Interviewer: The target is the TGS domain-containing protein from Rathayibacter: MKRVEITYGGKPYSLHDTTAAAVRESVEKALDGSASRWLTVNQGEGEPRETSILITPGVAFAVADVAH

The starting nanobody is: EVQLVESGGGLVQPGGSLRLSCAASGFTVDDYSMSWVRQAPGKGLEWIGRISLDSDTYYNPSLKSLVTISRDNSKNTLYLQMNSLRAEDTATYYCARYAVGVPRSERYSLNALDYWGQGTTVTVSS

Folding the sequences together gives this model.
């Protein structure tokens, strides 16, 4: 299953069924005000936990595709 | 600019089959989960199904035996195959793109769809 790794404020998160390109577009739309500034991502060891992160210039955001 | 354009609608007899197409531009169709939705005259929107980036498909249980969603990444196009059509399948059919990072509670919801096509109309009549 395609997924990405996200680092937000120095902490690791992930998303499934997406690509880094799609995540970047979503972040750009959030920052320019044309889409929600909330992104729901997964956090946790062994058990996925949904976490909403606020997209804002004040918090470092990085995304990478995960090789299979 | 993201655009979705449906085609292939028309008049079909009961028991017939039809394949709808959705041409995508402004994004690569295999970077997003995609959906088909329909609206019968005078009715609300009805979710048909979803295709994931890995081509796994998920369907509305009431429609599961009648429809198949697929895509052709070389043509950047999404398809809906419909079989054994009935008068109640008369509707406008839309393709739509899933937003990224949608909560689990909204994954099969119409609220998860951020871009929609204009629709193509299917009429099932004798």

Designer: Every structure and every effect on binding discussed here is predicted by computer, not measured.

Interviewer: Numbering sequentially along each chain, what does R104S do in the binder's CDR3?

Designer: It ranks about level with the start, which remains the working design. Arg104 rests against target Glu50 and forms a salt bridge with it. Serine keeps the backbone hydrogen bond to Glu50 and adds one from its side chain, perhaps an even exchange.

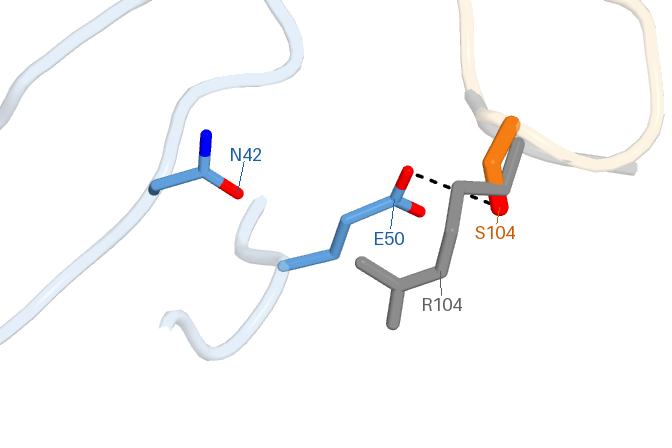
R104S near target Asn42 and Glu50, with the old side chain gray, the new one orange and target residues blue. In every panel, a dashed line is a polar contact in that particular model; the text goes by what most predictions agree on, which may be fewer bonds.

Interviewer: And S33A+R104S, which adds a CDR1 replacement?

Designer: That mutant ranks higher and becomes the working design. Ser104 behaves as before, while Ala33 gives up serine's hydrogen bond to target Asp17 and only grazes it. Since R104S alone is neutral, S33A probably makes the difference, though the contacts don't show why.

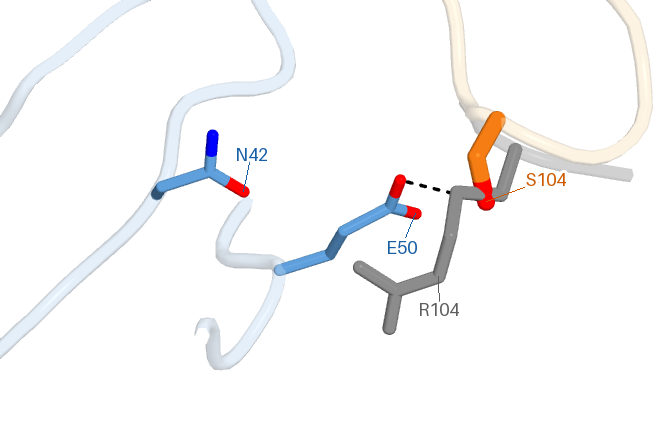
R104S beside target Asn42 and Glu50.

Interviewer: How does V102E+D114W fare in CDR3?

Designer: It ranks far lower. Beforehand, Val102 just brushes target Thr40 and Asp114 has no consistent partner. The mutant cannot be placed reliably on the target, so neither the new charge nor the bulky ring can be singled out.

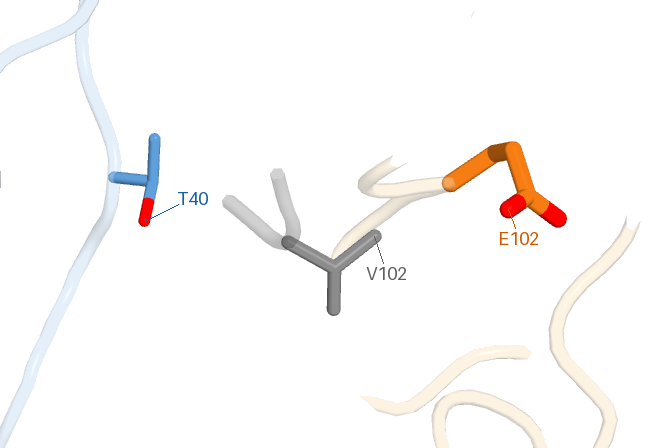
V102E near target Thr40, with the mutant laid onto the earlier design's pose.

Interviewer: What about D31L+D54V, in CDR1 and CDR2?

Designer: The pair ranks lower. Both aspartates touch the target only lightly, whereas Leu31 settles against target Thr19 and Val54 against target Met1. These target loops may prefer polar neighbours to added hydrophobic contact, but either replacement could be responsible.

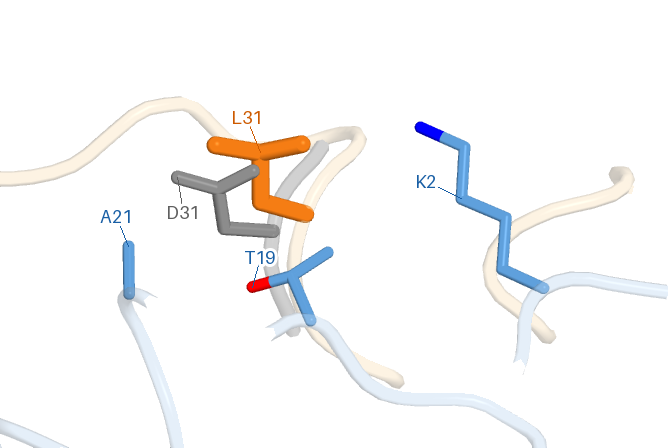
D31L with target Lys2, Thr19 and Ala21.

Interviewer: What happens with V29F in CDR1?

Designer: It ranks higher and is carried forward. Neither valine nor phenylalanine has a lasting target contact here. However, binder Asp31 gains a hydrogen bond to target Thr19, and binder Arg97 no longer sits near the like charge of target Lys29. The larger side chain may act indirectly, by adjusting how CDR1 sits.

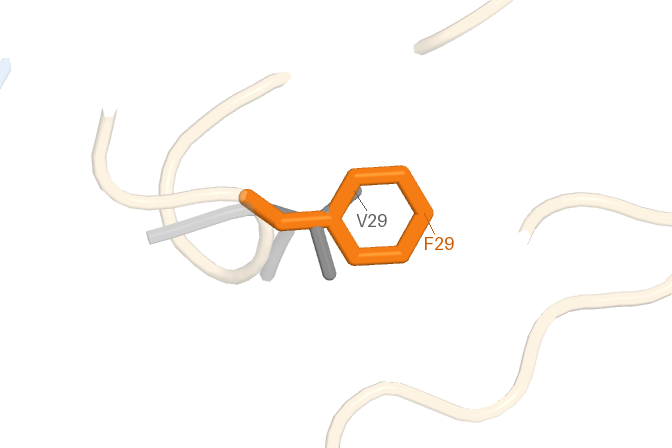
V29F, with no target residue close enough to draw.

Interviewer: And V100Y in CDR3?

Designer: This one ranks far lower. Val100 lies against Ala22 and Val23 on the target's helix, while the tyrosine mutant has no dependable pose. I infer that this hydrophobic patch accommodates a compact side chain better than a large ring.

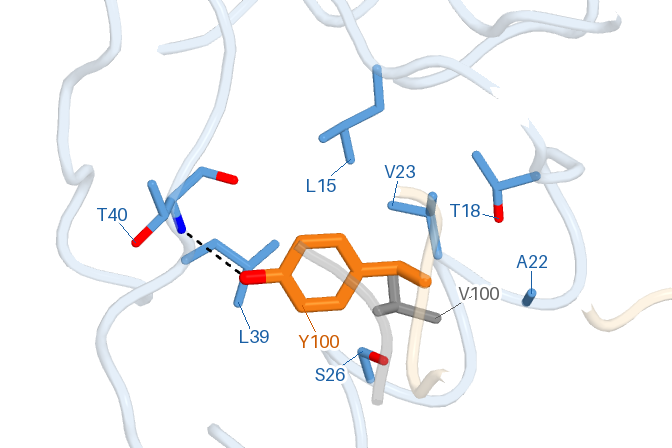
V100Y among target residues including Ala22, Val23, Ser26 and Leu39.

Interviewer: Where does S52D+G101R, spanning CDR2 and CDR3, rank?

Designer: Far lower than the working design. Ser52 skims target Asp17, and Gly101 makes a backbone-to-backbone hydrogen bond with Thr40 on a target strand. The mutant's placement is uncertain. Aspartate might repel Asp17, or arginine might obstruct the close approach that glycine allows.

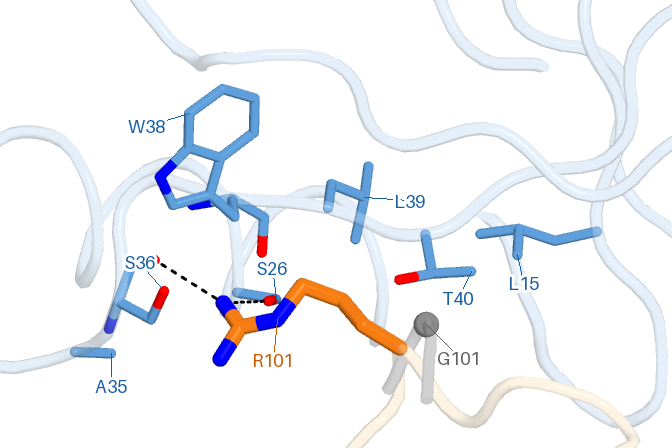
G101R with target residues including Leu15, Trp38, Leu39 and Thr40.

Interviewer: What of S52K+L53F, both in CDR2?

Designer: It also ranks far lower. Ser52 contributes little contact, but Leu53 nestles against target Lys2, Asp17 and Thr18, and its backbone hydrogen-bonds to Asp17. No trustworthy pose emerges for the mutant. The ring may fit poorly in leucine's place, although the long, charged lysine could also be the cause.

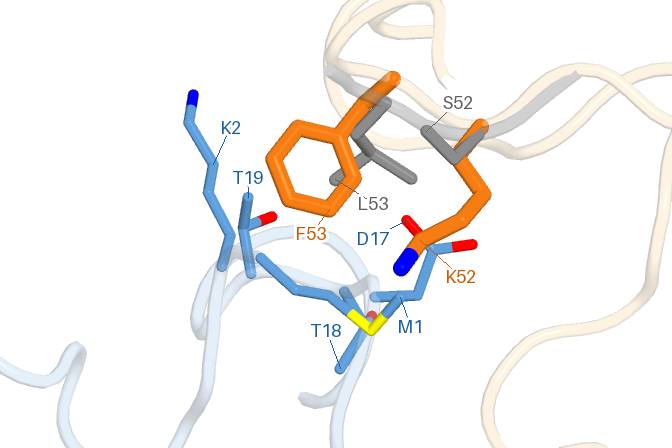
S52K+L53F near target Lys2, Asp17 and Thr18, with the mutant laid onto the earlier design's pose.

Interviewer: How about S52G+R97D, in CDR2 and CDR3?

Designer: The mutant ranks higher, so both replacements join the working design. Gly52, like serine, hardly meets target Asp17. Arg97 has only a glancing contact with target Glu25 by now, and Asp97 has no regular partner. Elsewhere, binder Asp114 gains a salt bridge to target Lys29. Less positive charge near that lysine could help, as could glycine's flexibility, but neither replacement is tested alone.

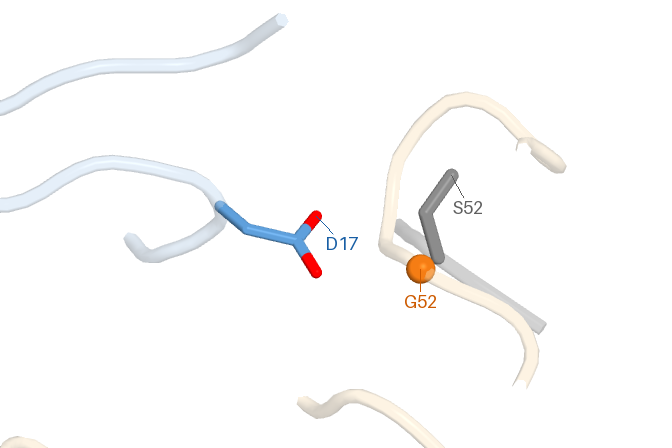
S52G next to target Asp17.

Interviewer: What does L53N+P103Y do in those same loops?

Designer: It ranks far lower. Leu53 fits against the target's loops and Pro103 against target Thr40, but the mutant has no convincing placement. Asparagine offers less hydrophobic surface, and tyrosine trades proline's backbone constraint for bulk. Either might unsettle the interface.

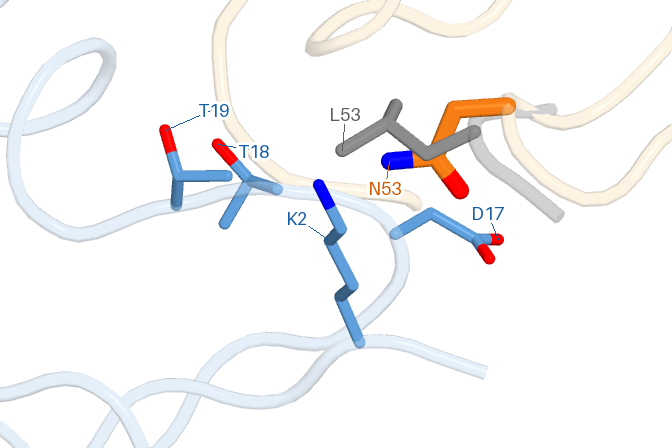
L53N with target Lys2, Asp17, Thr18 and Thr19.

Interviewer: And L110P in CDR3?

Designer: That ranks higher, and the working design takes it on. Position 110 has no persistent target contact before or after, yet binder Val100 now also reaches target Ser26. Proline restricts the backbone, so it may hold CDR3 in a shape that suits the helix.

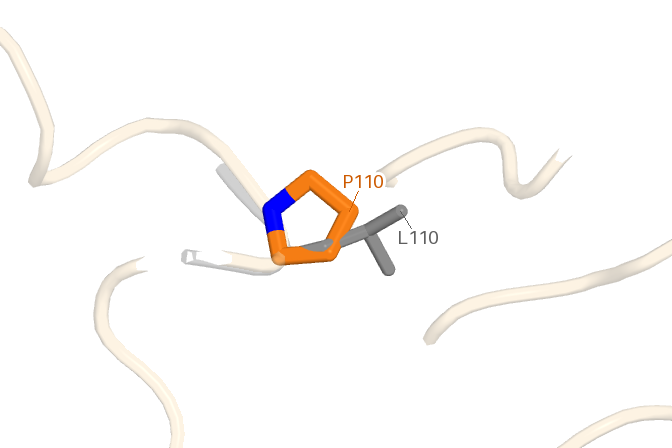
L110P, with no target residue within drawing distance.

Interviewer: What comes of D54W in CDR2?

Designer: A lower rank. In the working design, Asp54 hydrogen-bonds to the backbone of target Lys2. Tryptophan instead leans on target Met1 and Lys2, and binder Asp56 ends up near the like charge of target Asp17. The extra packing apparently cannot offset the lost bond and that repulsion.

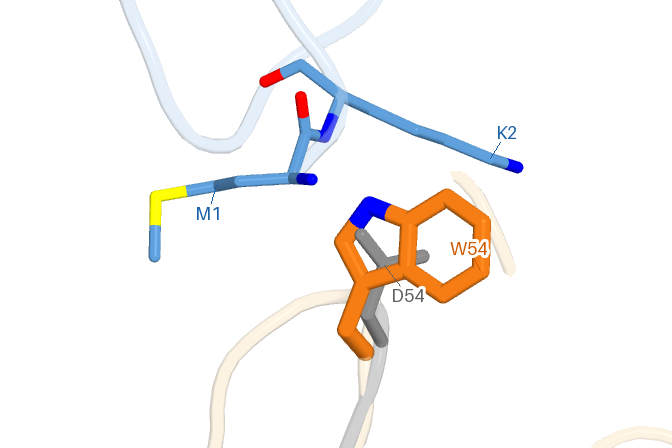
D54W beside target Met1 and Lys2.

Interviewer: How does the CDR3 pair V100W+P103R compare?

Designer: It ranks far lower. Val100 covers target Ala22, Val23 and Ser26, and Pro103 meets target Thr40, whereas the mutant's pose is unresolved. Crowding at position 100 would agree with the tyrosine result, though losing the proline may matter too.

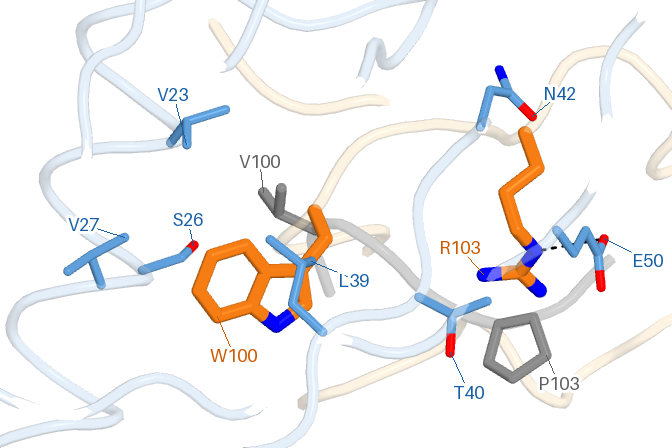
V100W+P103R with target residues including Val23, Ser26, Thr40 and Glu50.

Interviewer: And L53E on its own in CDR2?

Designer: That single replacement ranks far lower. Glutamate still lies against target Lys2 and Asp17, but loses the Thr18 contact and the backbone bond to Asp17, and puts negative charge beside that aspartate. Binder Asp54 also loses its bond to Lys2, and binder Arg107 its salt bridge to target Glu50. The site seems to need leucine's shape and hydrophobicity, with repulsion probably an added cost here.

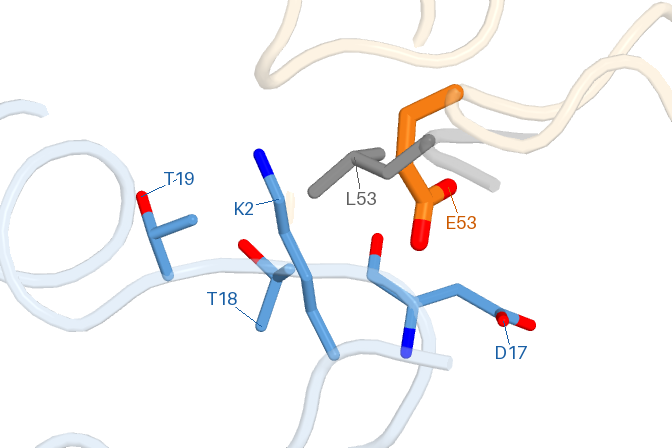
L53E among target Lys2, Asp17, Thr18 and Thr19.

Interviewer: What about L53Y+Y115W, in CDR2 and CDR3?

Designer: Together they rank far lower. Tyr53 sits against target Lys2 and Asp17 and hydrogen-bonds to the Lys2 backbone, while Trp115 presses on target Lys29, which Tyr115 only grazes. Binder Thr28, Tyr32 and Val100 gain hydrogen bonds too. But leucine's Thr18 contact and backbone bond disappear, along with binder Asp54's bond to Lys2 and the salt bridges from binder Arg50 to Asp17 and binder Arg107 to target Glu50. The new contacts appear to be worth less than those they displace.

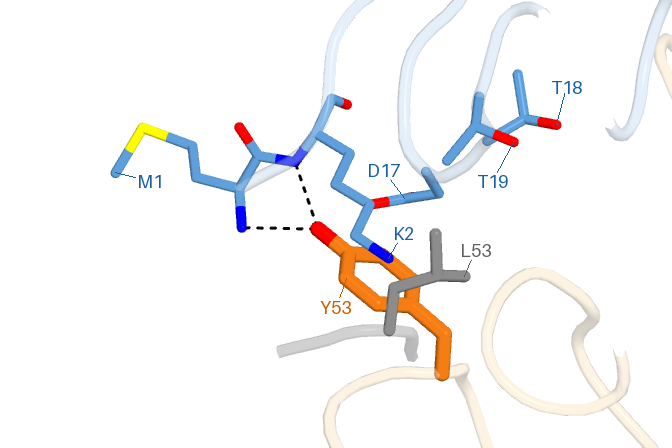
L53Y with target Met1, Lys2, Asp17, Thr18 and Thr19.

Interviewer: And P103F+R107H in CDR3?

Designer: This mutant ranks far lower. Pro103's packing against target Thr40 and Arg107's salt bridge to target Glu50 vanish, and neither new residue finds a stable partner. Binder Val102 takes over Gly101's backbone bond to Thr40 and contacts target Thr40 and Val41, while binder Ser104 loses both bonds to Glu50. The loop seems to slip along the strand, through either replacement or both.

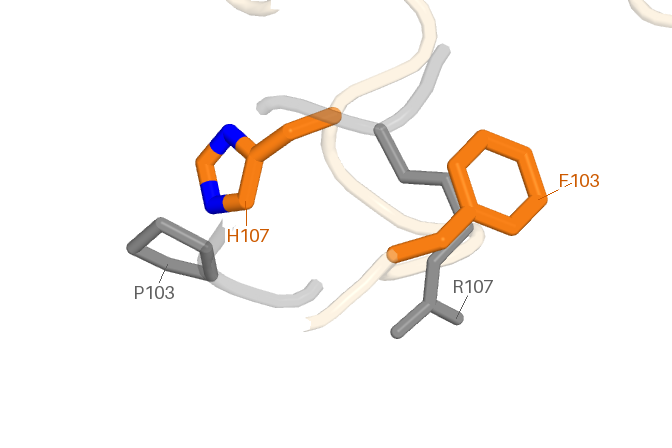
P103F+R107H, with the old binder laid onto the new pose and no target residue near enough to draw.

Interviewer: Which design ranks highest overall?

Designer: The one carrying V29F+S33A+S52G+R97D+R104S+L110P, which ranks far higher than the start and has a confidently predicted interface: EVQLVESGGGLVQPGGSLRLSCAASGFTFDDYAMSWVRQAPGKGLEWIGRIGLDSDTYYNPSLKSLVTISRDNSKNTLYLQMNSLRAEDTATYYCADYAVGVPSSERYSPNALDYWGQGTTVTVSS

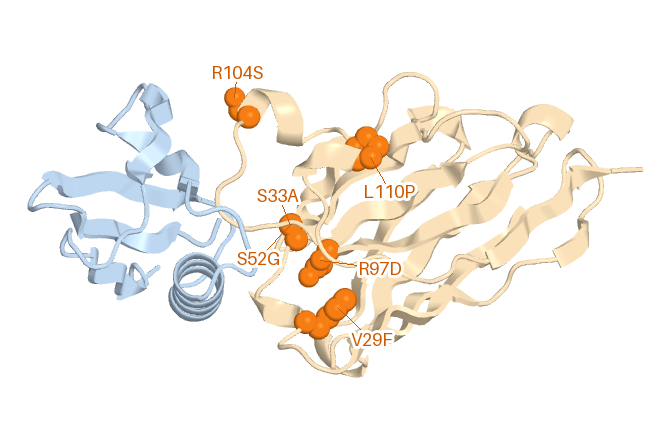
The whole final complex, with the target pale blue, the binder pale orange and side chains that differ from the start as orange spheres.

Interviewer: So what does this target want from a binder?

Designer: At the target's loops, the predictions favor binder Leu53 for packing, surrounded by charged residues: Arg50 for target Asp17, Asp54 for the backbone of target Lys2, and Asp31 for target Thr19. At the helix, they favor a compact hydrophobic Val100 on the binder, with Tyr32 bonding to target Glu25 and Asp114 pairing with target Lys29. Along the strands, binder Gly101 and Pro103 meet target Thr40, while binder Ser104 and Arg107 hold target Glu50.

They also favor small residues at binder positions 33 and 52, with Phe29, Asp97 and Pro110 away from direct contact, though some of these are only assessed in pairs. They argue against large rings at 54 or 100, negative charge at 53, and replacements that gain packing at the expense of the existing hydrogen bonds and salt bridges.